Researcher: The target is the HTH-type transcriptional repressor KstR2 from Arhodomonas: MVMQDAPGAGDGADTPRERILQAAARLFAEHGFHATGMKELERETGLGRSSLYYQFSSKEEILFEILTRYLRALIAYGNGLLAEPMTAEERLRALSRRVMETIAHHRPELTVCFREQHAIGAERHEAVQALHRDYEAVWAAVLQRGVDDGSFRRGGPFTVKALLGLHHYSYLWLRPDGSRTPREIADEFVDLVLDGLASGD

The starting design is a nanobody, numbered sequentially along its chain: QVQLQESGGGLVQAGGSLRLSCAASGSISSINSMGWYRQAPGKQRELVAVIVLGFAFYADSVKGRFTISRDNAKNTVYLQMDSLRPEDTAVYYCNALESEGFPQQYWGQGTQVTVSS

Structure prediction before any mutation:
Amino acid sequence: MVMQDAPGAGDGADTPRERILQAAARLFAEHGFHATGMKELERETGLGRSSLYYQFSSKEEILFEILTRYLRALIAYGNGLLAEPMTAEERLRALSRRVMETIAHHRPELTVCFREQHAIGAERHEAVQALHRDYEAVWAAVLQRGVDDGSFRRGGPFTVKALLGLHHYSYLWLRPDGSRTPREIADEFVDLVLDGLASGD
Amino acid sequence: QVQLQESGGGLVQAGGSLRLSCAASGSISSINSMGWYRQAPGKQRELVAVIVLGFAFYADSVKGRFTISRDNAKNTVYLQMDSLRPEDTAVYYCNALESEGFPQQYWGQGTQVTVSS
Repeated sequence: MVMQDAPGAGDGADTPRERILQAAARLFAEHGFHATGMKELERETGLGRSSLYYQFSSKEEILFEILTRYLRALIAYGNGLLAEPMTAEERLRALSRRVMETIAHHRPELTVCFREQHAIGAERHEAVQALHRDYEAVWAAVLQRGVDDGSFRRGGPFTVKALLGLHHYSYLWLRPDGSRTPREIADEFVDLVLDGLASGD
Repeated sequence: QVQLQESGGGLVQAGGSLRLSCAASGSISSINSMGWYRQAPGKQRELVAVIVLGFAFYADSVKGRFTISRDNAKNTVYLQMDSLRPEDTAVYYCNALESEGFPQQYWGQGTQVTVSS
């Protein structure tokens, strides 16, 4: 019974749903969305047809979940930071580090996001874009806390876009075995932007 | 459709300087991020520098020696390479990234930089 295999690090659960999502992300990233069928997912997961279809009615639903769940996790994490008593800088660094850890440790999912997002229909595409706006709003809120308390000289849409661009562009070049860890890279990005944000400029 | 054309490569002695240019043409209005990568024979392509909305980020191996800049009026990104070393020998590639949604990336054909001792 394949459900008895040890869960992957950082997933939190070894469920049929998680097994399907992990297998699909890998197969879609390696072979492409259109080349991967439900039968291949049955083989890769070891799940029967009825178990697979109980979790997801189509591979398009699986793709949608892959495209959206990391955003929901980052939004939830960022909202948690906003609820905690932290300095503005501590909050910004924590968010930055979590984003870089996500990029470093979920590469199949991000490859699918990068390459296959156009395979979903127009209505689902709008839902993905709404989550991107909510995620951007988390960064905006974190910056605004620093503006409100005097820690940061300015926030606003330009600074948010710069932070998003620096972090997300790293998908193209980040290596797990590189000379700098995801945490160190995150701290460098924040240092770079804070030099332009710090009061006294 | 975005097209990237690199120039400025060549042969230079160690300690010397070169300036690379990458001109972008086509549908470039959504390009907010541009960068330089390099690939030495038998090695993987690696980051050299990226510029995102005026913020420059560098690989450790080139920090302090290389400077990336962008001229928005000419849609051109530059890489000023000073204090060149033989280990900087590689084909240098320009990259551009669209900013909307999950970004589409564009690559140039590459320009050879050879640093002799």

How does it sit?

Modeller: The binder's CDR2 lays V52, L53, F55 and F57 against a largely hydrophobic target surface that includes F158, A162, L166, W173 and L192. Binder S33, Y37, V50, N95 and L97 surround target Y169, while F102 and P103 in CDR3 reach target Q117 and F114, respectively. All structures and binding outcomes here are computed, and none has been measured.

Researcher: Does binding get worse or better with L53M/F55Y/F57D?

Modeller: Far worse, most likely, with no reliable pose. These CDR2 residues normally cover target F158, A162, L192 and W173. Putting a hydroxyl and a charge on that greasy surface may be costly, especially with aspartate near target E188, but the three edits can't be separated.

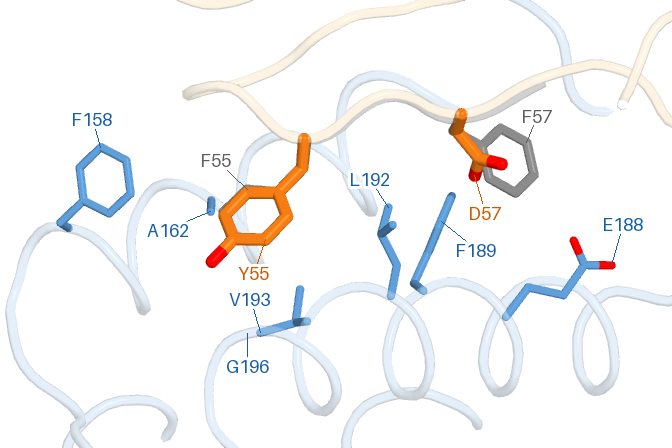
F57D and F55Y on the earlier pose near target E188, F189 and L192, with old side chains gray, new ones orange and target residues blue. Each close-up shows one of several predicted models, with close polar atoms joined by dashes; the text counts only contacts that most of the models share.

Researcher: What consequence does F57L alone have?

Modeller: Predicted binding becomes much weaker. The phenylalanine rests on target W173, R180, E188 and F189. Leucine keeps only F189, turning toward L166 and L192, and binder Y58 loses its backbone hydrogen bond to R180. Hydrophobicity alone seems insufficient without the broad ring.

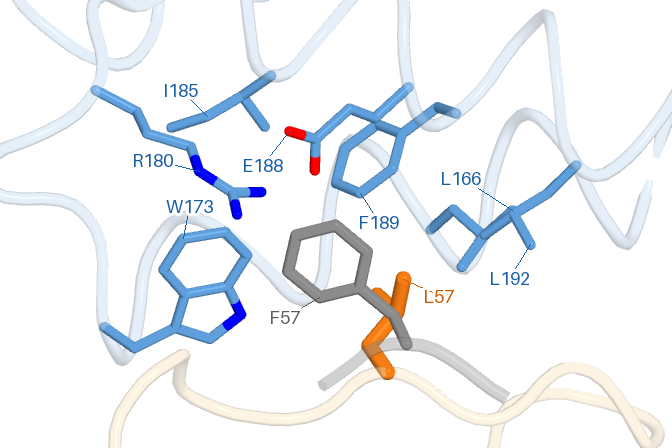
F57L among target L166, W173, R180 and F189.

Researcher: Hypothetically, would L53F/Y58S/P103V make the binder worse or better?

Modeller: Neither, by the prediction, so the incumbent stays. Binder F53 still meets target F158, K161 and A162, and V103 still meets F114, though S58 only grazes R180. Trading one nonpolar side chain for another appears to preserve both patches.

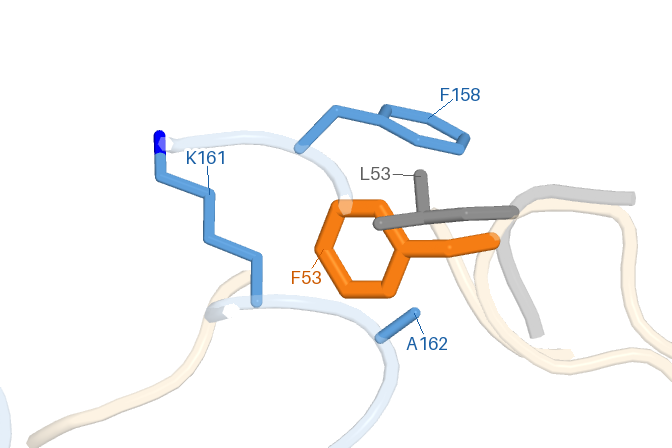
L53F beside target F158, K161 and A162.

Researcher: Is binding worse or better with L97G?

Modeller: Most likely far worse, and no dependable pose emerges. This CDR3 leucine lies against target Y169 and L172. Glycine removes that packing and may also loosen the base of the loop.

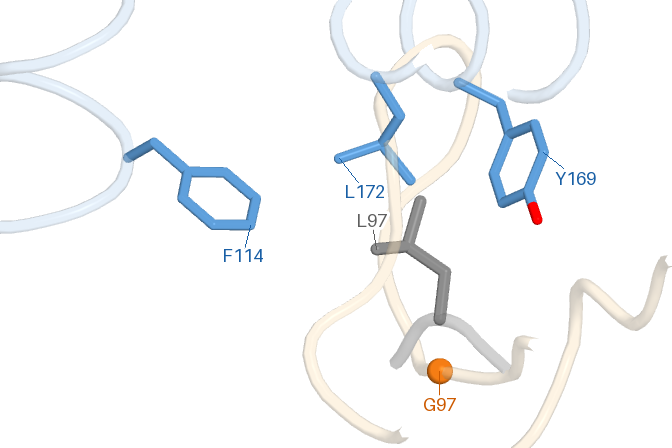
L97G on the earlier pose, near target Y169 and L172.

Researcher: What does V50L/V52L/L97E do to binding?

Modeller: It is expected to become much weaker, with no convincing placement. The CDR2 valines fit against target Y169 and G165/L166, where longer leucines might crowd. Glutamate also puts a charge where L97 made nonpolar contacts. Any of these could contribute.

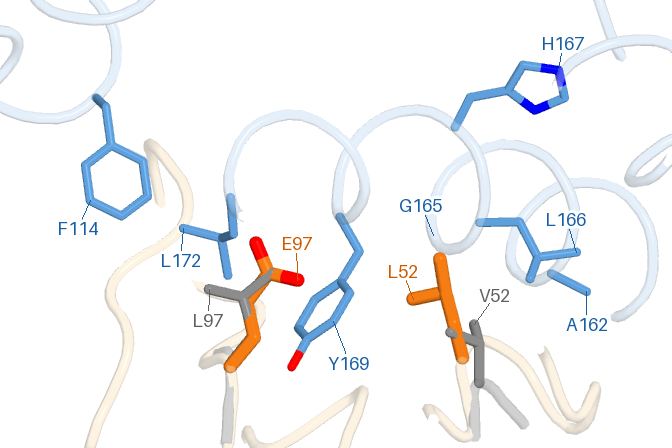
V52L and L97E on the earlier pose, near target G165, L166, Y169 and L172.

Researcher: Would L53A/E100G/F102G help or hurt?

Modeller: It would hurt badly in the model, leaving the pose uncertain. Binder E100 has no stable partner to lose, but the other edits strip side chains from target F158/K161/A162 and C113/Q117/H132. Thinning two patches while making CDR3 more flexible is a plausible cause.

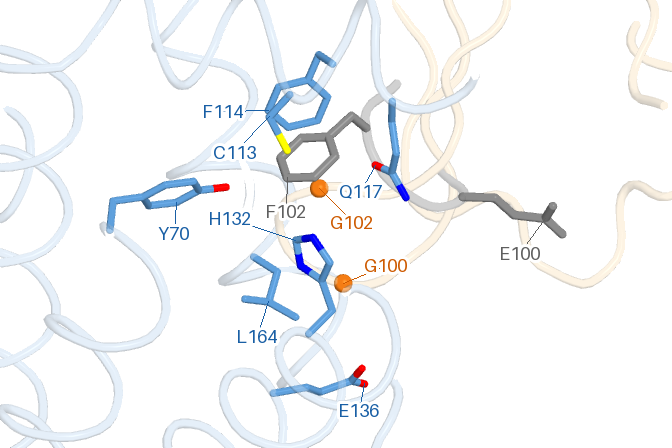
F102G and E100G near target C113, Q117 and H132.

Researcher: Does binding get worse or better with S33T/G35R/P103I?

Modeller: Far worse, most likely, and the mutant docks differently. Binder S33 and G35 in CDR1 sit by target Y169, and P103 by F114. Now T33 hydrogen-bonds to target D134, R35 brushes N79, and I103 lies on A137 and V138. Arginine may be too bulky for the glycine's place, though it isn't tested alone.

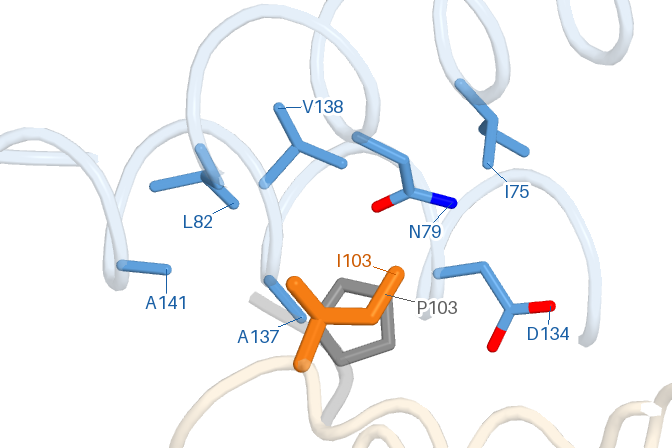
P103I near target A137 and V138, with the old binder laid onto the new pose.

Researcher: What consequence does V52Y/F55L/N95F have?

Modeller: Computed binding becomes much weaker, without a trustworthy pose. Tyrosine may not fit where binder V52 meets target G165 and L166. Leucine offers less surface to target L192 and V193, and phenylalanine can't make binder N95's hydrogen bond to Y169.

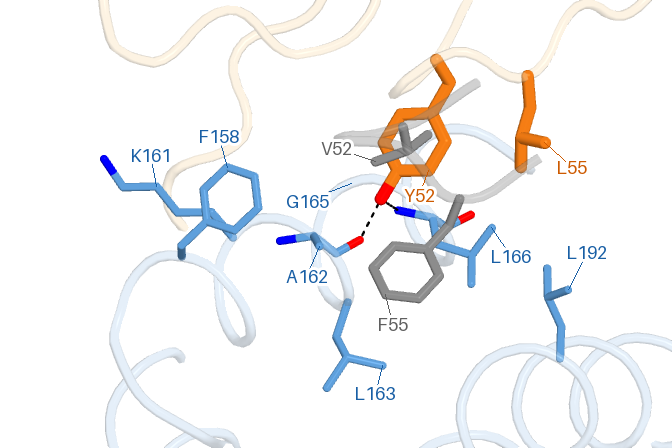
V52Y and F55L near target G165, L166 and L192.

Researcher: Would S99H make the binder worse or better?

Modeller: Better, the model predicts, and this mutant becomes the incumbent. The CDR3 serine has no lasting target contact. Histidine only skims target Y169, while binder E100 gains packing against target K161. Those small changes don't clearly explain the gain.

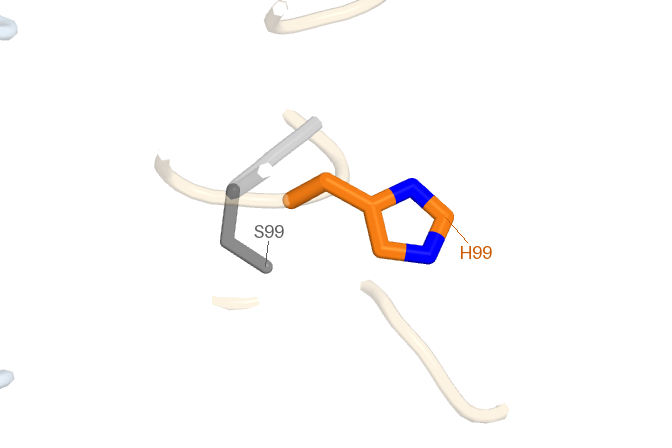
S99H, with no target residue close enough to be drawn.

Researcher: Is binding worse or better with F102G on that incumbent?

Modeller: Most likely far worse, so F102 stays. Its ring lies on target Q117 and H125, whereas glycine just grazes Q117 and H132. Binder L97 also loses target L172, and E100 loses K161, despite added contacts at target Y169. In this pose the ring seems to anchor CDR3.

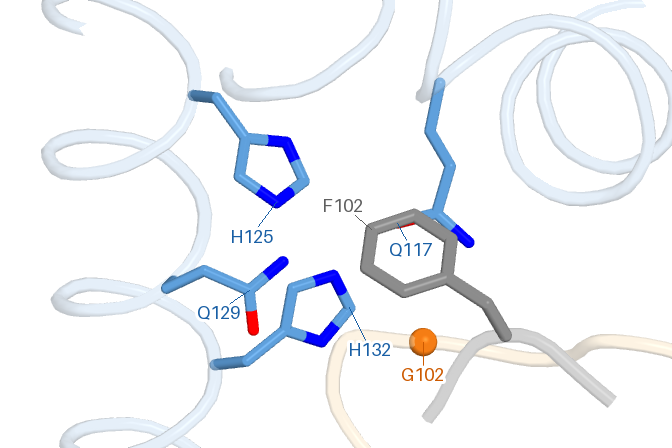
F102G near target Q117, H125 and H132.

Researcher: What does L53V/P103F/Q105F do to binding?

Modeller: Predicted binding becomes stronger, and all three edits carry forward. Binder V53 keeps the leucine's partners. In CDR3, P103 touches target F114 and Y169, whereas F103 reaches F114, H132, L164 and H168, with a backbone hydrogen bond to Q117. Binder Q105 meets only target L172, while F105 adds F114, Y169 and Y171. The pose shifts, and binder Y37 and F57 leave target W173. The new rings plausibly suit this aromatic-rich surface, but no edit is isolated.

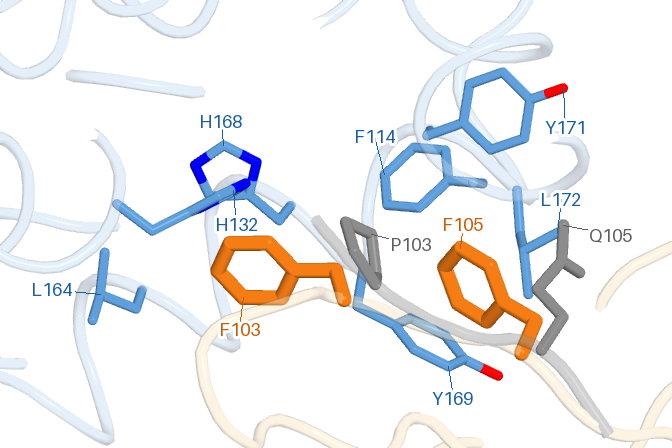
P103F and Q105F among target F114, H132, H168 and Y171, with the old binder laid onto the new pose.

Researcher: Would N32I/S33A/F102G make it worse or better?

Modeller: Better, by the prediction, giving a new incumbent. In CDR1, I32 trades a hydrogen bond to target K161's backbone for packing on K161, L164 and G165, and A33 stays on Y169. Binder G102 gives up the ring's packing from target Q117 to H132, but H99 gains a hydrogen bond to H132 and L97 reaches H168. Perhaps F103 and F105 now anchor the loop, making the previously costly glycine tolerable.

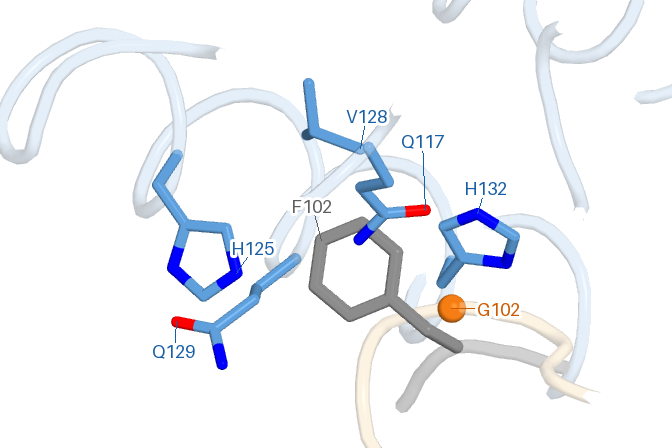
F102G beside target Q117, H125, V128, Q129 and H132.

Researcher: Does binding get worse or better with F103Y?

Modeller: Worse, most likely. Tyrosine keeps target F114, H132 and H168 but loses Y135. Binder H99 also loses target H132, and L97 loses H168, although the framework gains hydrogen bonds. The added hydroxyl probably fits this pocket poorly and disturbs its neighbours.

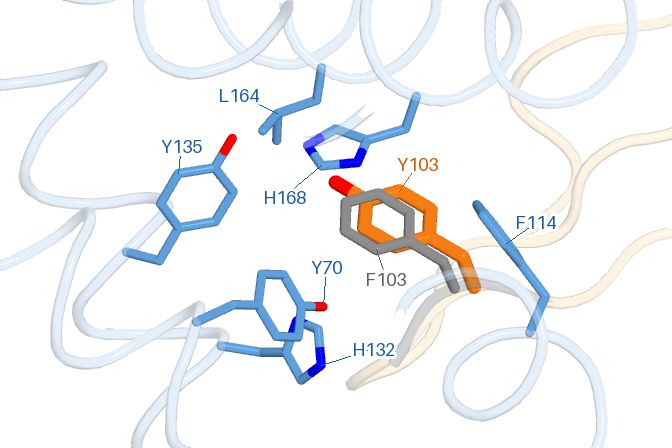
F103Y among target F114, H132, Y135 and H168.

Researcher: What consequence does F55V/F103Y/F105K have?

Modeller: Modelled binding becomes much weaker, and no pose is convincing. Besides the unfavorable tyrosine, valine shrinks the side chain on target L192 and V193, and lysine puts a charge amid target F114, Y169, Y171 and L172. I suspect the lysine adds to the damage, but it isn't tested alone.

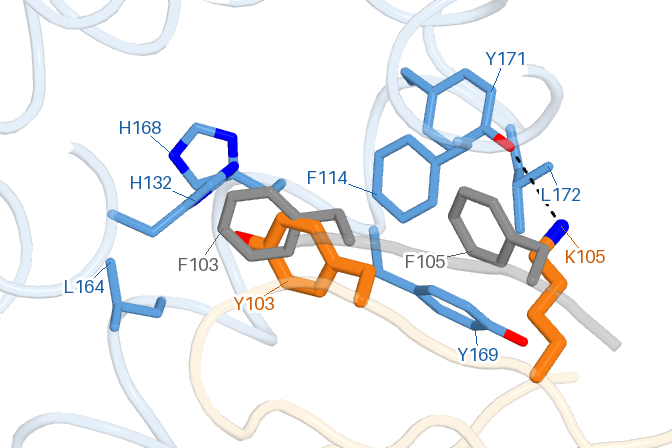
F103Y and F105K near target F114, H168, Y171 and L172.

Researcher: Would V50D/F55L/F103I help or hurt?

Modeller: It is expected to hurt greatly. Binder D50 still meets target Y169, but brings a charge to a nonpolar contact. Binder L55 only skims the target's A162/L192/V193 patch, and I103 keeps F114 and H168 while losing H132 and Y135. New backbone hydrogen bonds apparently can't offset the thinner packing.

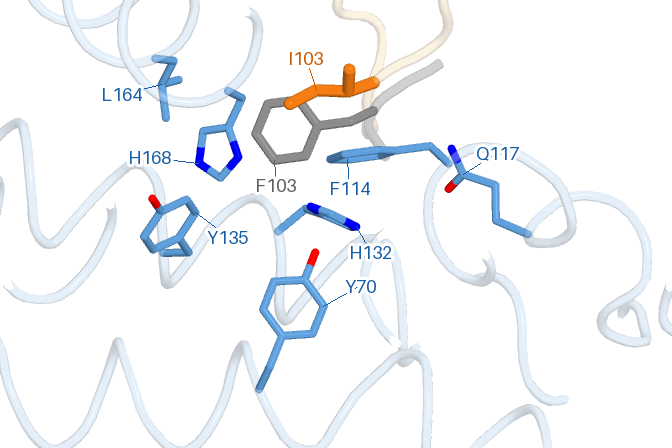
F103I near target F114, H132, Y135 and H168.

Researcher: Is binding worse or better with the reversion I32N?

Modeller: Most likely neither, and the incumbent keeps I32. Asparagine exchanges packing on target K161, L164 and G165 for the hydrogen bond to K161's backbone. Either seems to serve, suggesting that the earlier gain owes more to S33A, F102G or both.

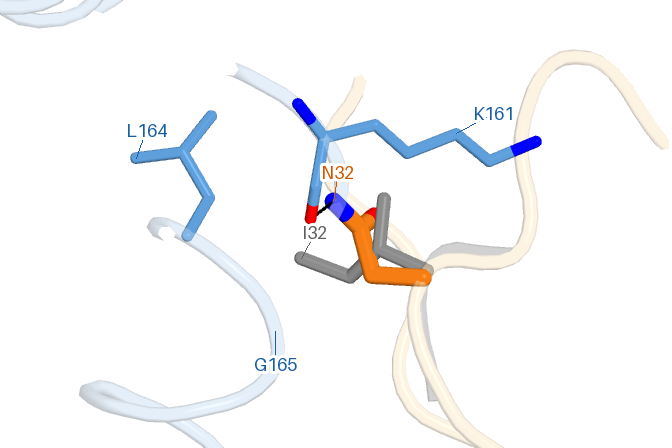
I32N beside target K161, L164 and G165.

Researcher: What does V52A/F55V/H99S do to binding?

Modeller: Very little in the prediction, so the incumbent stands. Binder A52 keeps target A162, G165 and L166, while V55 holds L192 and V193 and exchanges A162 for L166. Binder S99 hydrogen-bonds to target E136, replacing histidine's bond to H132. Binder F57 gains target E188 and F189, and D60 forms a salt bridge with R180, which may compensate for the smaller side chains.

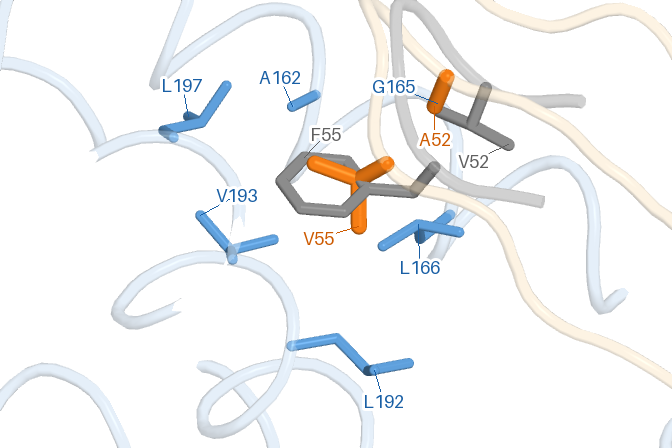
F55V and V52A near target G165, L166, L192 and V193.

Researcher: Which design is best overall?

Modeller: The one carrying N32I/S33A/L53V/S99H/F102G/P103F/Q105F. It is predicted to bind far better than the start, with a confidently modelled interface.

Its sequence is: QVQLQESGGGLVQAGGSLRLSCAASGSISSIIAMGWYRQAPGKQRELVAVIVVGFAFYADSVKGRFTISRDNAKNTVYLQMDSLRPEDTAVYYCNALEHEGGFQFYWGQGTQVTVSS

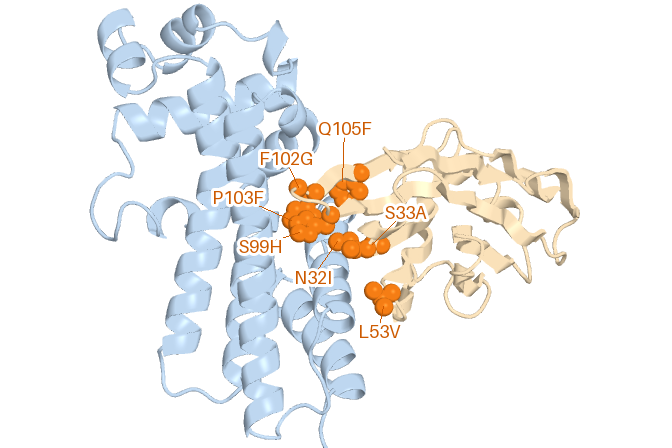
The final complex, with the target pale blue, the binder pale orange and side chains that differ from the start as orange spheres.

Researcher: What does this target want from a binder?

Modeller: The predictions favor broad nonpolar packing around target Y169. In the binder's CDR3, that means phenylalanine at 103 against target F114, H132, Y135 and H168, another at 105 against Y169, Y171 and L172, and leucine at 97, with N95 hydrogen-bonding to Y169. In CDR2, they favor a ring at 57 by target W173, compact nonpolar residues at 50 and 52, and hydrophobic ones at 53 and 55, where size can vary. Binder positions 32 and 99 appear to allow alternatives.

They disfavor tyrosine at 103, leucine at 57 and glycine at 97. Glycine at 102 fares well only in a design that also has the rings at 103 and 105. Charges at 35, 50, 57, 97 or 105, and extra bulk at 52, also look worth avoiding, though that evidence comes only from combined edits.